# Substitutions in a minibinder against precorrin-2 dehydrogenase

The target was precorrin-2 dehydrogenase from Porcincola intestinalis.

Target sequence: MDRDKEKKSQAPCRLLPVLINLSDKHVCVIGGAPEAERYARFLAACTRHLSVLCEEASEELQAMAGGGRLSLLKQSYSREALYGMDVVFCVSGSEALIRDVSAICRTMGITLYTAGRPDKSDFMLDTDLLTD

Starting minibinder sequence: SALARLRGLIATAPDDEDLDGEIPVWVPADDGVDEDDVAAALDLARRRRRMSDAERTRVLRERFPELSESEVRAIVRWFRKRRAQ

Backbone model:
């Protein structure tokens, strides 16, 4: 335990635990391998409206799209891909991409999760859930 | 606030029989979230995954005094529903 940190902040920040329901929500994953597949496998069981935006699609993502489990947008990032989305999972990308996605999601009222960036996320996810 | 942005996702919707659409997330109650504090809070949340209804109620009241009684009960009910699955 770090005693100097105890004096400045004795408790972690306040994270409210909630359940969100994605079944009827339009969800978009932005990023490349291996993060895109990891999140897509998890989210395909959670929503009927999953999209994945990536420049290069693995064989796994292509197979999932062929089976109707997700819509694959094999292209570079563009703001138009976010239109109509309820939730975005930005799981990899450059700092410039992350900043733009964050700005657009904020402007359009889209809920955003950015992997490894709590400062660019509306909620936190325990990534241990992704291994199940 | 981050909670306000999530409230539309918290509403119950009919589940598809083939989907498990309810997922647990953690919502920052404060602005300016520090990355180290998030990691510590998630570690604590991991240790409390099987928290009883009474314990969750107590923790919510202690950690989130701005929540109304009805909001606390709704959150506890959400986790109780998930536990029963």
């Amino acid at each position: 335990m770090d005693r100097d940190k105890e004096k400045k902040s004795q408790a972690p920040c306040r994270l409210l635990p909630v359940l969100i329901n994605l079944s009827d929500k339009h969800v978009c994953v932005i990023g490349g391998a291996p993060e895109a597949e990891r999140y897509a496998r998890f989210l395909a069981a959670c929503t009927r409206h999953l999209s994945v935006l990536c420049e290069e699609a693995s064989e796994e993502l292509q197979a999932m799209a062929g089976g109707g489990r997700l819509s694959l947008l094999k292209q570079s990032y563009s703001r138009e891909a976010l239109y109509g989305m309820d939730v975005v999972f930005c799981v990899s990308g450059s700092e410039a991409l992350i900043r733009d996605v964050s700005a657009i999601c904020r402007t359009m009222g889209i809920t955003l999760y950015t992997a490894g960036r709590p400062d660019k996320s509306d909620f936190m996810l325990d990534t241990d859930l992704l291994t199940d | 606030s981050a909670l306000a942005r999530l409230r539309g996702l918290i509403a119950t919707a009919p589940d598809d029989e083939d989907l498990d659409g309810e997922i647990p997330v953690w919502v920052p109650a404060d602005d300016g979230v520090d990355e180290d504090d998030v990691a510590a809070a998630l570690d604590l949340a991991r240790r409390r995954r099987r928290m009883s209804d009474a314990e969750r109620t107590r923790v919510l009241r202690e950690r989130f005094p701005e929540l109304s009684e009805s909001e606390v009960r709704a959150i506890v009910r959400w986790f109780r529903k998930r536990r029963a699955q």

All structures and outcomes here were computed predictions, and none was measured in an experiment.

## Design 1: Arg63 to Asp

Binder Arg63, in helix 3, hydrogen-bonded to the backbone of target Cys13 and, through its own backbone, to target Arg14. Substituting Asp greatly reduced predicted binding relative to the starting design. No reliable bound structure emerged, but the shorter, acidic side chain probably could not replace arginine as a hydrogen-bond donor.

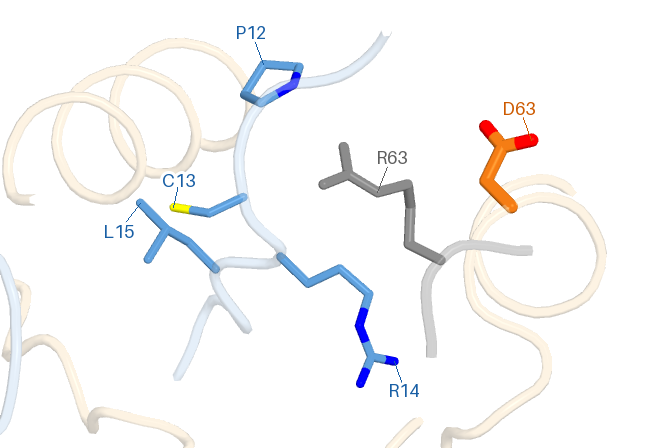
Arg63 to Asp on the earlier pose, with the old side chain gray, the new one orange, and target Cys13 and Arg14 blue. Dashes in these pictures mark polar contacts in a single prediction; the text follows the consensus of the predictions, so the two can differ.

## Design 2: Val27 to Trp

Val27, in the binder's strand, paired backbone to backbone with target Leu16. Trp was predicted to weaken binding severely. The binder could not be placed with confidence, perhaps because the bulky indole crowded the paired strands apart.

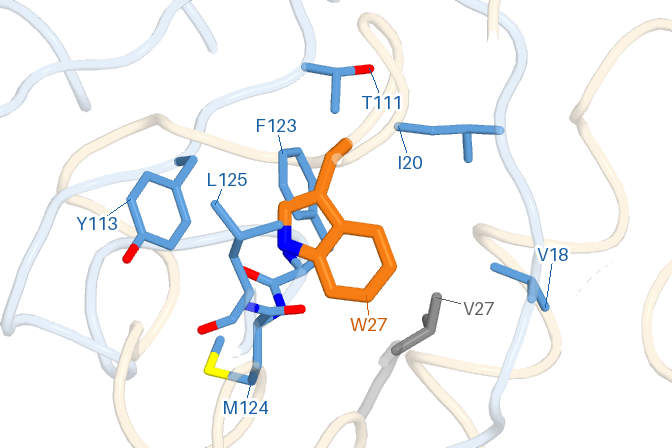
Val27 to Trp on the earlier pose, near target Val18, Ile20 and Phe123.

## Design 3: Asp36 to Met

Binder Asp36, in helix 2, had no consistent contact with the target. Predicted binding was essentially unchanged with Met. It found no lasting partner either, which likely explained why losing the charge mattered little.

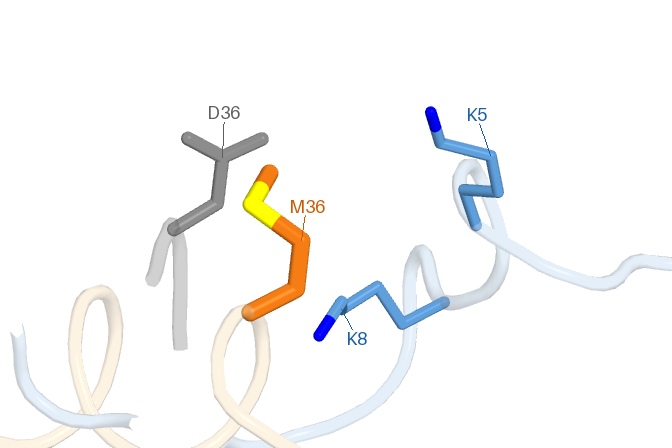
Asp36 to Met, with target Lys5 and Lys8.

## Design 4: Trp26 to Val, Val27 to Met, Phe79 to Lys

In the binder's strand, Trp26 lay against target Leu15, Pro17 and Asp126 and paired with the backbone of target Met124, while Val27 paired with target Leu16. Binder Phe79, in helix 4, made no regular contact. Together, the substitutions sharply reduced predicted binding. No dependable complex formed. Disturbing the strand was a plausible cause, though Lys79 might also have unsettled the binder's fold.

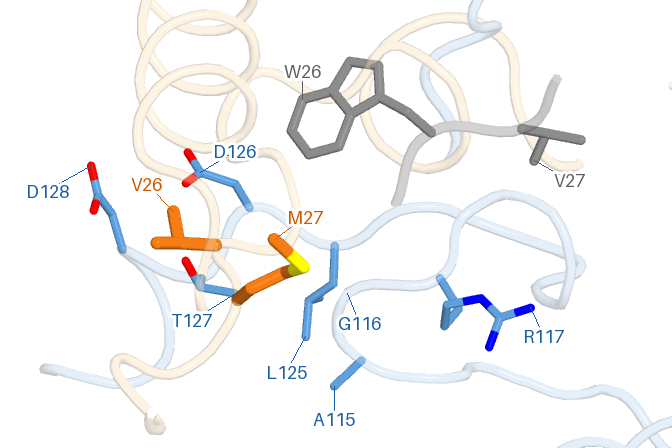
Trp26 to Val and Val27 to Met on the earlier pose, with target Leu125 and Asp126.

## Design 5: Gly8 to Tyr, Leu42 to Gln, Pro65 to Trp

Binder Gly8 in helix 1 grazed target Lys25, Leu42 in helix 2 rested on target Leu15 and Met124, and the binder's loop residue Pro65 had no stable partner. The combination was predicted to weaken binding greatly. The binder's position became uncertain. Polar Gln may have suited the hydrophobic patch poorly, but its effect was not isolated.

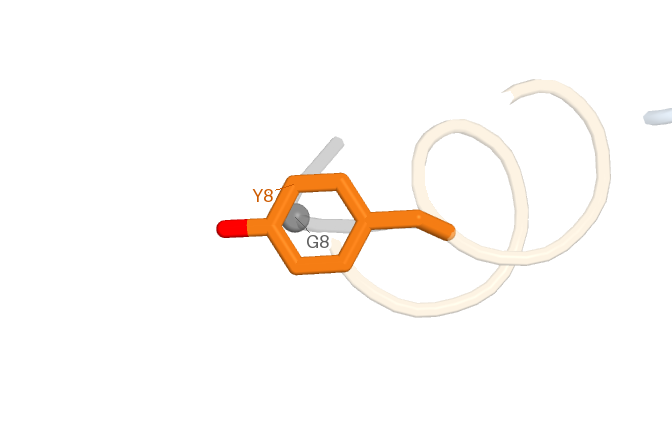
Gly8 to Tyr on the earlier pose, with no target residue near enough to draw.

## Design 6: Ala13 to Arg, Leu19 to Ala, Val38 to Phe

In the binder's first loop, Ala13 brushed target Asn21, and Leu19 met target Ser23, Thr47 and Arg48. Binder Val38, in helix 2, sat against target Pro118 and Met124. Predicted binding was much reduced, leaving the starting design as the current lead. Without a trustworthy structure, lost packing at position 19 and crowding at 38 remained only possibilities.

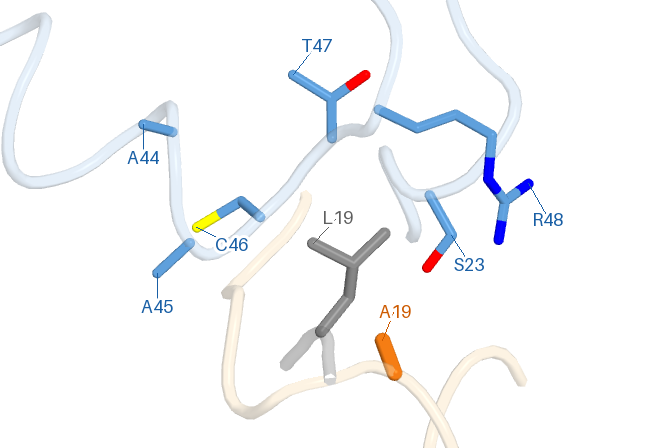
Leu19 to Ala on the earlier pose, near target Ser23, Thr47 and Arg48.

## Design 7: Pro24 to Leu

Pro24, within the binder's strand, touched target Leu19 and Leu129. Leu greatly improved predicted binding, and this design became the current lead.

Leu24 lay against target Pro17 and Leu19. Proline restricts the backbone and fits poorly in strands, so Leu probably allowed a more regular strand while covering hydrophobic surface. The gain came despite lost salt bridges from binder Asp16 and Asp30 to target Arg48 and Arg14, respectively.

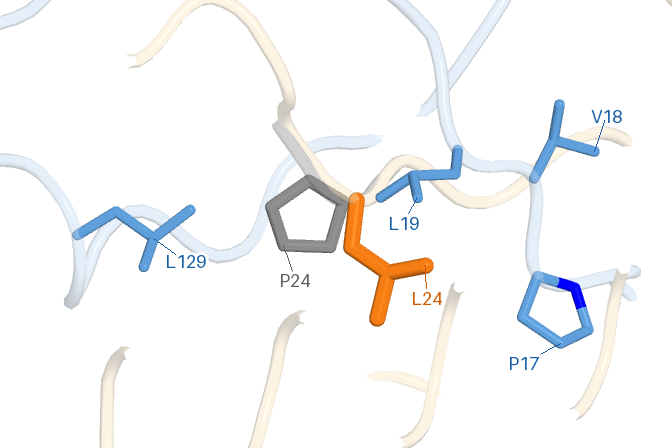
Pro24 to Leu, with target Pro17, Val18, Leu19 and Leu129.

## Design 8: Trp26 to Ile

In the current lead, binder Trp26 covered target Leu15 and Pro17 and shared a backbone hydrogen bond with target Met124. Ile was predicted to weaken binding. It kept those partners, so the local contacts did not explain the result, although binder Trp78 lost touch with target Leu129. The broad indole may have filled the site more fully.

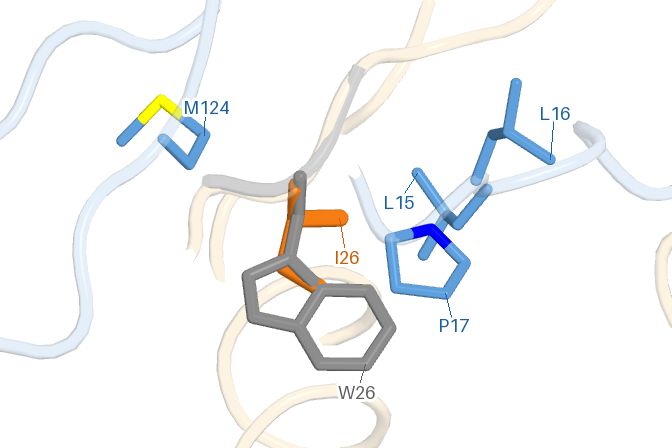
Trp26 to Ile, with target Leu15, Pro17 and Met124.

## Design 9: Glu22 to Tyr

Glu22, at the start of the binder's strand, leaned on target Leu19. With Tyr, predicted binding improved, and the substitution joined Leu24 in the current lead.

Tyr22 reached target Leu19 and Asn21, while binder Leu24 gained contact with target Val18, and binder Leu42 with target Met124. The benefit could have come from removing a charge beside a hydrophobic residue, and need not have depended on the ring.

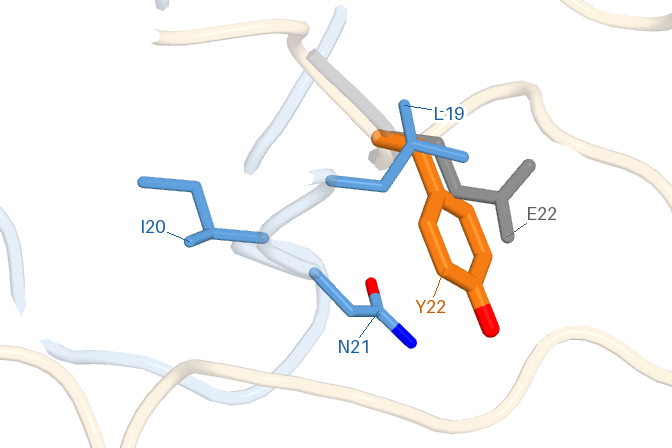
Glu22 to Tyr, with target Leu19, Ile20 and Asn21.

## Design 10: Asp37 to Ala

Binder Asp37, in helix 2, contacted target Cys13. Ala left predicted binding about the same and was not kept. It only skimmed that cysteine, suggesting that the original contact contributed little.

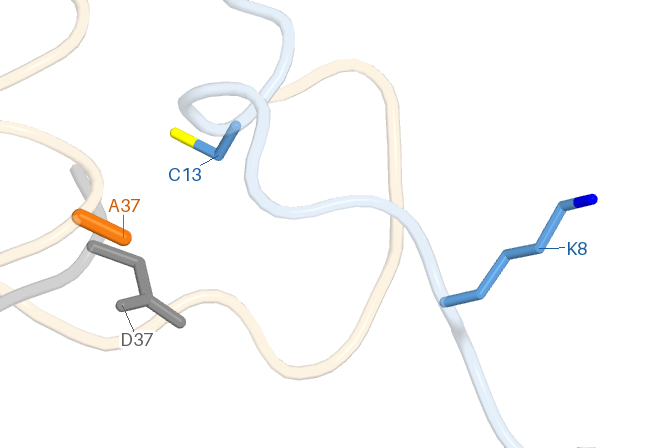
Asp37 to Ala, with target Lys8 and Cys13.

## Design 11: Ala11 to Ser, Val33 to Asn, Arg48 to Leu

In the binder's loops, Ala11 lightly touched target Leu19 and Asn21, and Val33 met target Cys13. Binder Arg48, in helix 2, had no persistent contact. The substitutions were predicted to strengthen binding, and all three entered the current lead.

Ser11 formed a backbone-to-backbone hydrogen bond with target Leu19. Asn33 settled against target Pro118 and hydrogen-bonded to the target backbone there and at Ser121, while binder Leu48 stayed unengaged. The new bonds plausibly anchored the loops, but no single substitution could be credited.

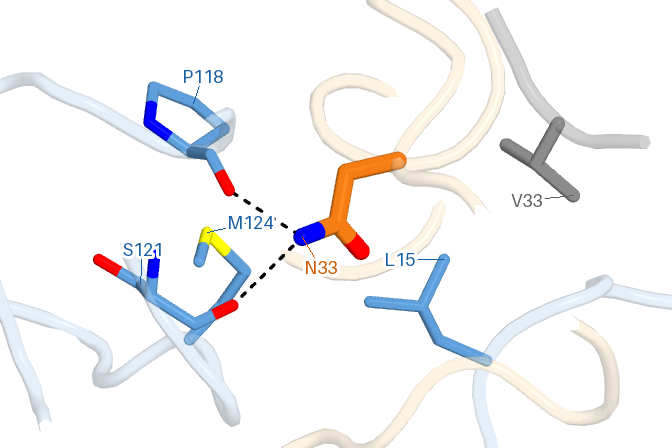
Val33 to Asn, with the old binder overlaid on the new pose near target Pro118 and Ser121.

## Design 12: Arg82 to Ala

Binder Arg82, in helix 4, made only glancing contact with target Phe42. Predicted binding was effectively unchanged by Ala, so the current lead stood. Ala82 had no regular partner, and binder Asn33 lost its bond to target Ser121, suggesting that neither interaction was essential.

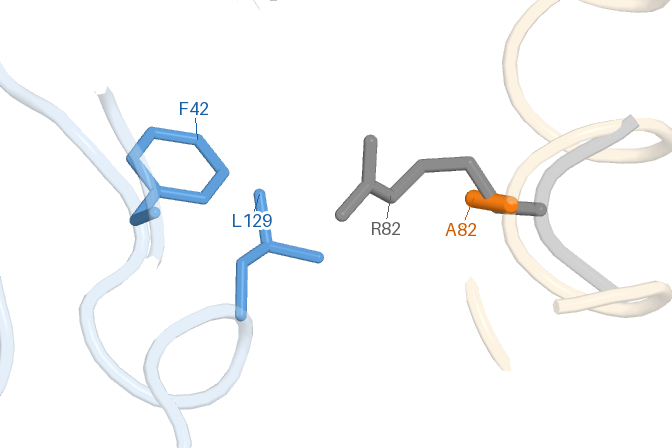
Arg82 to Ala, with target Phe42 and Leu129.

## Design 13: Leu9 to Trp, Asp37 to Val, Val38 to Leu

Binder Leu9, in helix 1, nestled among target Ile20, Lys25, Val87 and Thr111 and paired with the backbone of target Asn21. In the binder's helix 2, Asp37 now formed a salt bridge with target Arg14, and Val38 touched target Leu15, Pro118 and Met124. This design reduced predicted binding.

Trp9 additionally reached target Leu22 and Asp86 but lost the backbone bond. Binder Val37 gave up the salt bridge, and Leu38 kept the same neighbours. The lost polar interactions may have outweighed the added surface, though the effects were not separated.

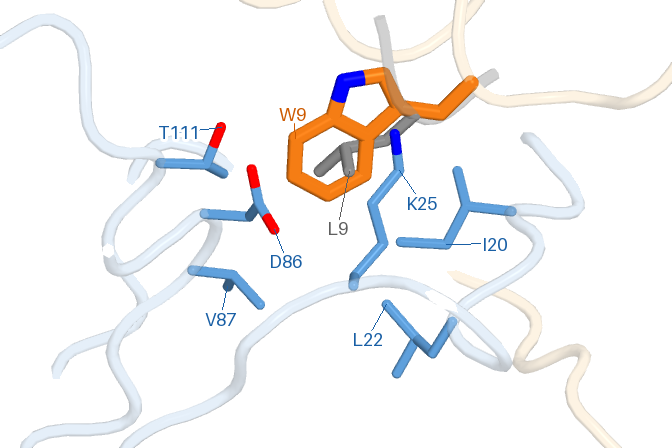
Leu9 to Trp, with target Ile20, Lys25, Val87 and Thr111.

## Design 14: Leu9 to Ala, Leu24 to Phe, Ile75 to Val

Binder Leu9 occupied the pocket just described, and Leu24 spanned target Pro17, Val18 and Leu19. Binder Ile75, in helix 4, met target Pro17 and Leu19. The set was predicted to weaken binding.

Ala9 merely grazed target Asn21, Phe24 lost target Val18, and Val75 lost target Pro17. Emptying the pocket was a likely contributor, but every substitution gave up some hydrophobic contact.

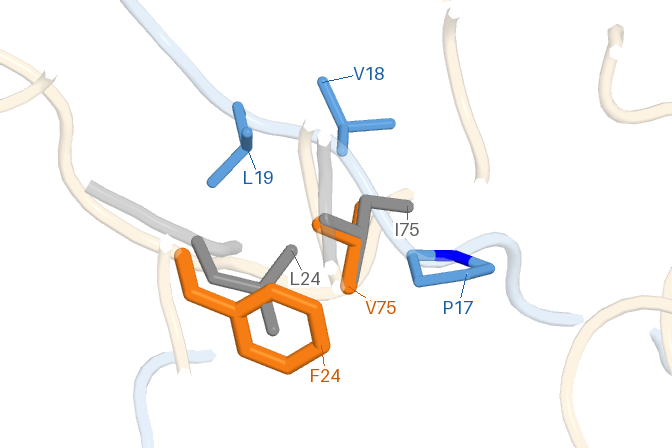
Leu24 to Phe and Ile75 to Val, with target Pro17, Val18 and Leu19.

## Design 15: Val25 to Ala, Val27 to Asp, Ala45 to Lys

Binder Val25 paired with the backbone of target Val18 and sat among target Val18, Ile20 and Phe123. Binder Val27 paired with target Leu16 and touched Val18, while binder Ala45, in helix 2, met target Asp126. Predicted binding was drastically reduced. No credible bound arrangement remained. Trimming one valine and placing a charge at the other may have undermined the strand's hydrophobic face, though Lys45 could also have contributed.

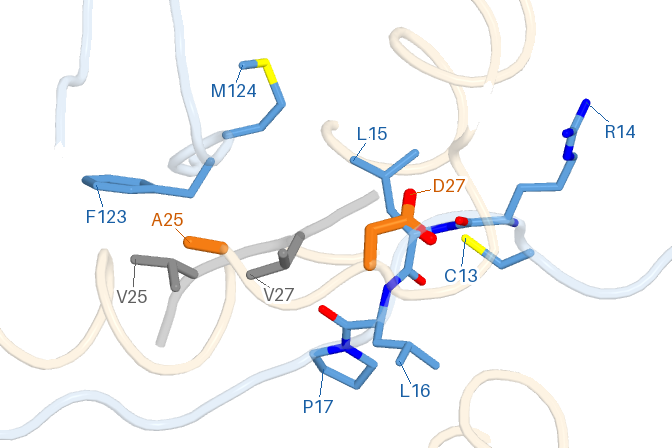
Val25 to Ala and Val27 to Asp on the earlier pose, with target Leu16, Pro17 and Phe123.

## Design 16: Tyr22 to Ser

Binder Tyr22 rested on target Leu19 and Asn21. Ser left predicted binding roughly unchanged and was not adopted. It made only faint contact with target Leu19, Ile20 and Asn21, suggesting that the earlier gain here owed more to removing Glu than to adding a ring.

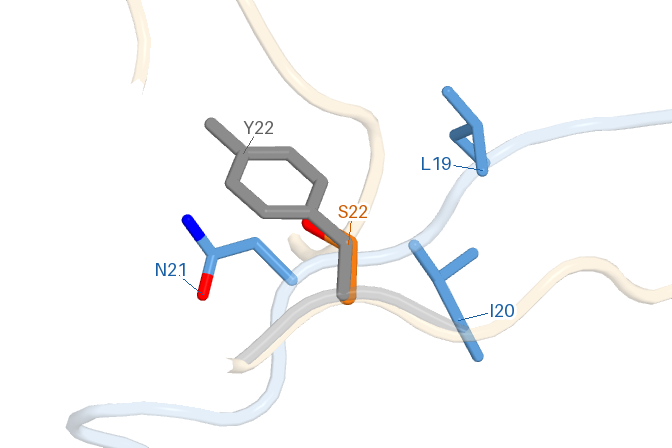
Tyr22 to Ser, with target Leu19, Ile20 and Asn21.

## Final design and target preferences

Design 11 was the best overall, with predicted binding greatly improved over the start and a confidently modelled interface. It carried Ala11 to Ser, Glu22 to Tyr, Pro24 to Leu, Val33 to Asn and Arg48 to Leu.

Final sequence: SALARLRGLISTAPDDEDLDGYILVWVPADDGNDEDDVAAALDLARRLRRMSDAERTRVLRERFPELSESEVRAIVRWFRKRRAQ

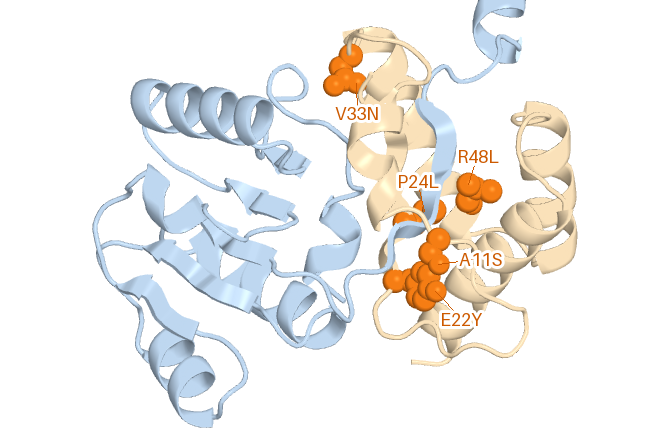
The final complex, with the target pale blue, the binder pale orange and the substituted side chains as orange spheres.

The predictions favored a hydrophobic binder strand whose Ile23, Val25 and Val27 paired with the backbones of target Ile20, Val18 and Leu16. Along that strand, they preferred Leu at 24, the large ring of Trp at 26, and an uncharged residue at 22, where Tyr and Ser served similarly.

Around the strand, the favored binder kept aliphatic side chains at Leu9, Val38 and Ile75 and made loop hydrogen bonds through Ser11 and Asn33, although these positions were changed only in combinations. Binder positions 36, 37 and 82 tolerated the single substitutions tried.

The predictions argued against Pro at binder position 24, Ile at 26, Trp at 27 and Asp at 63. Less directly, they also disfavored shrinking or enlarging Leu9 and putting a charge on the strand's hydrophobic face.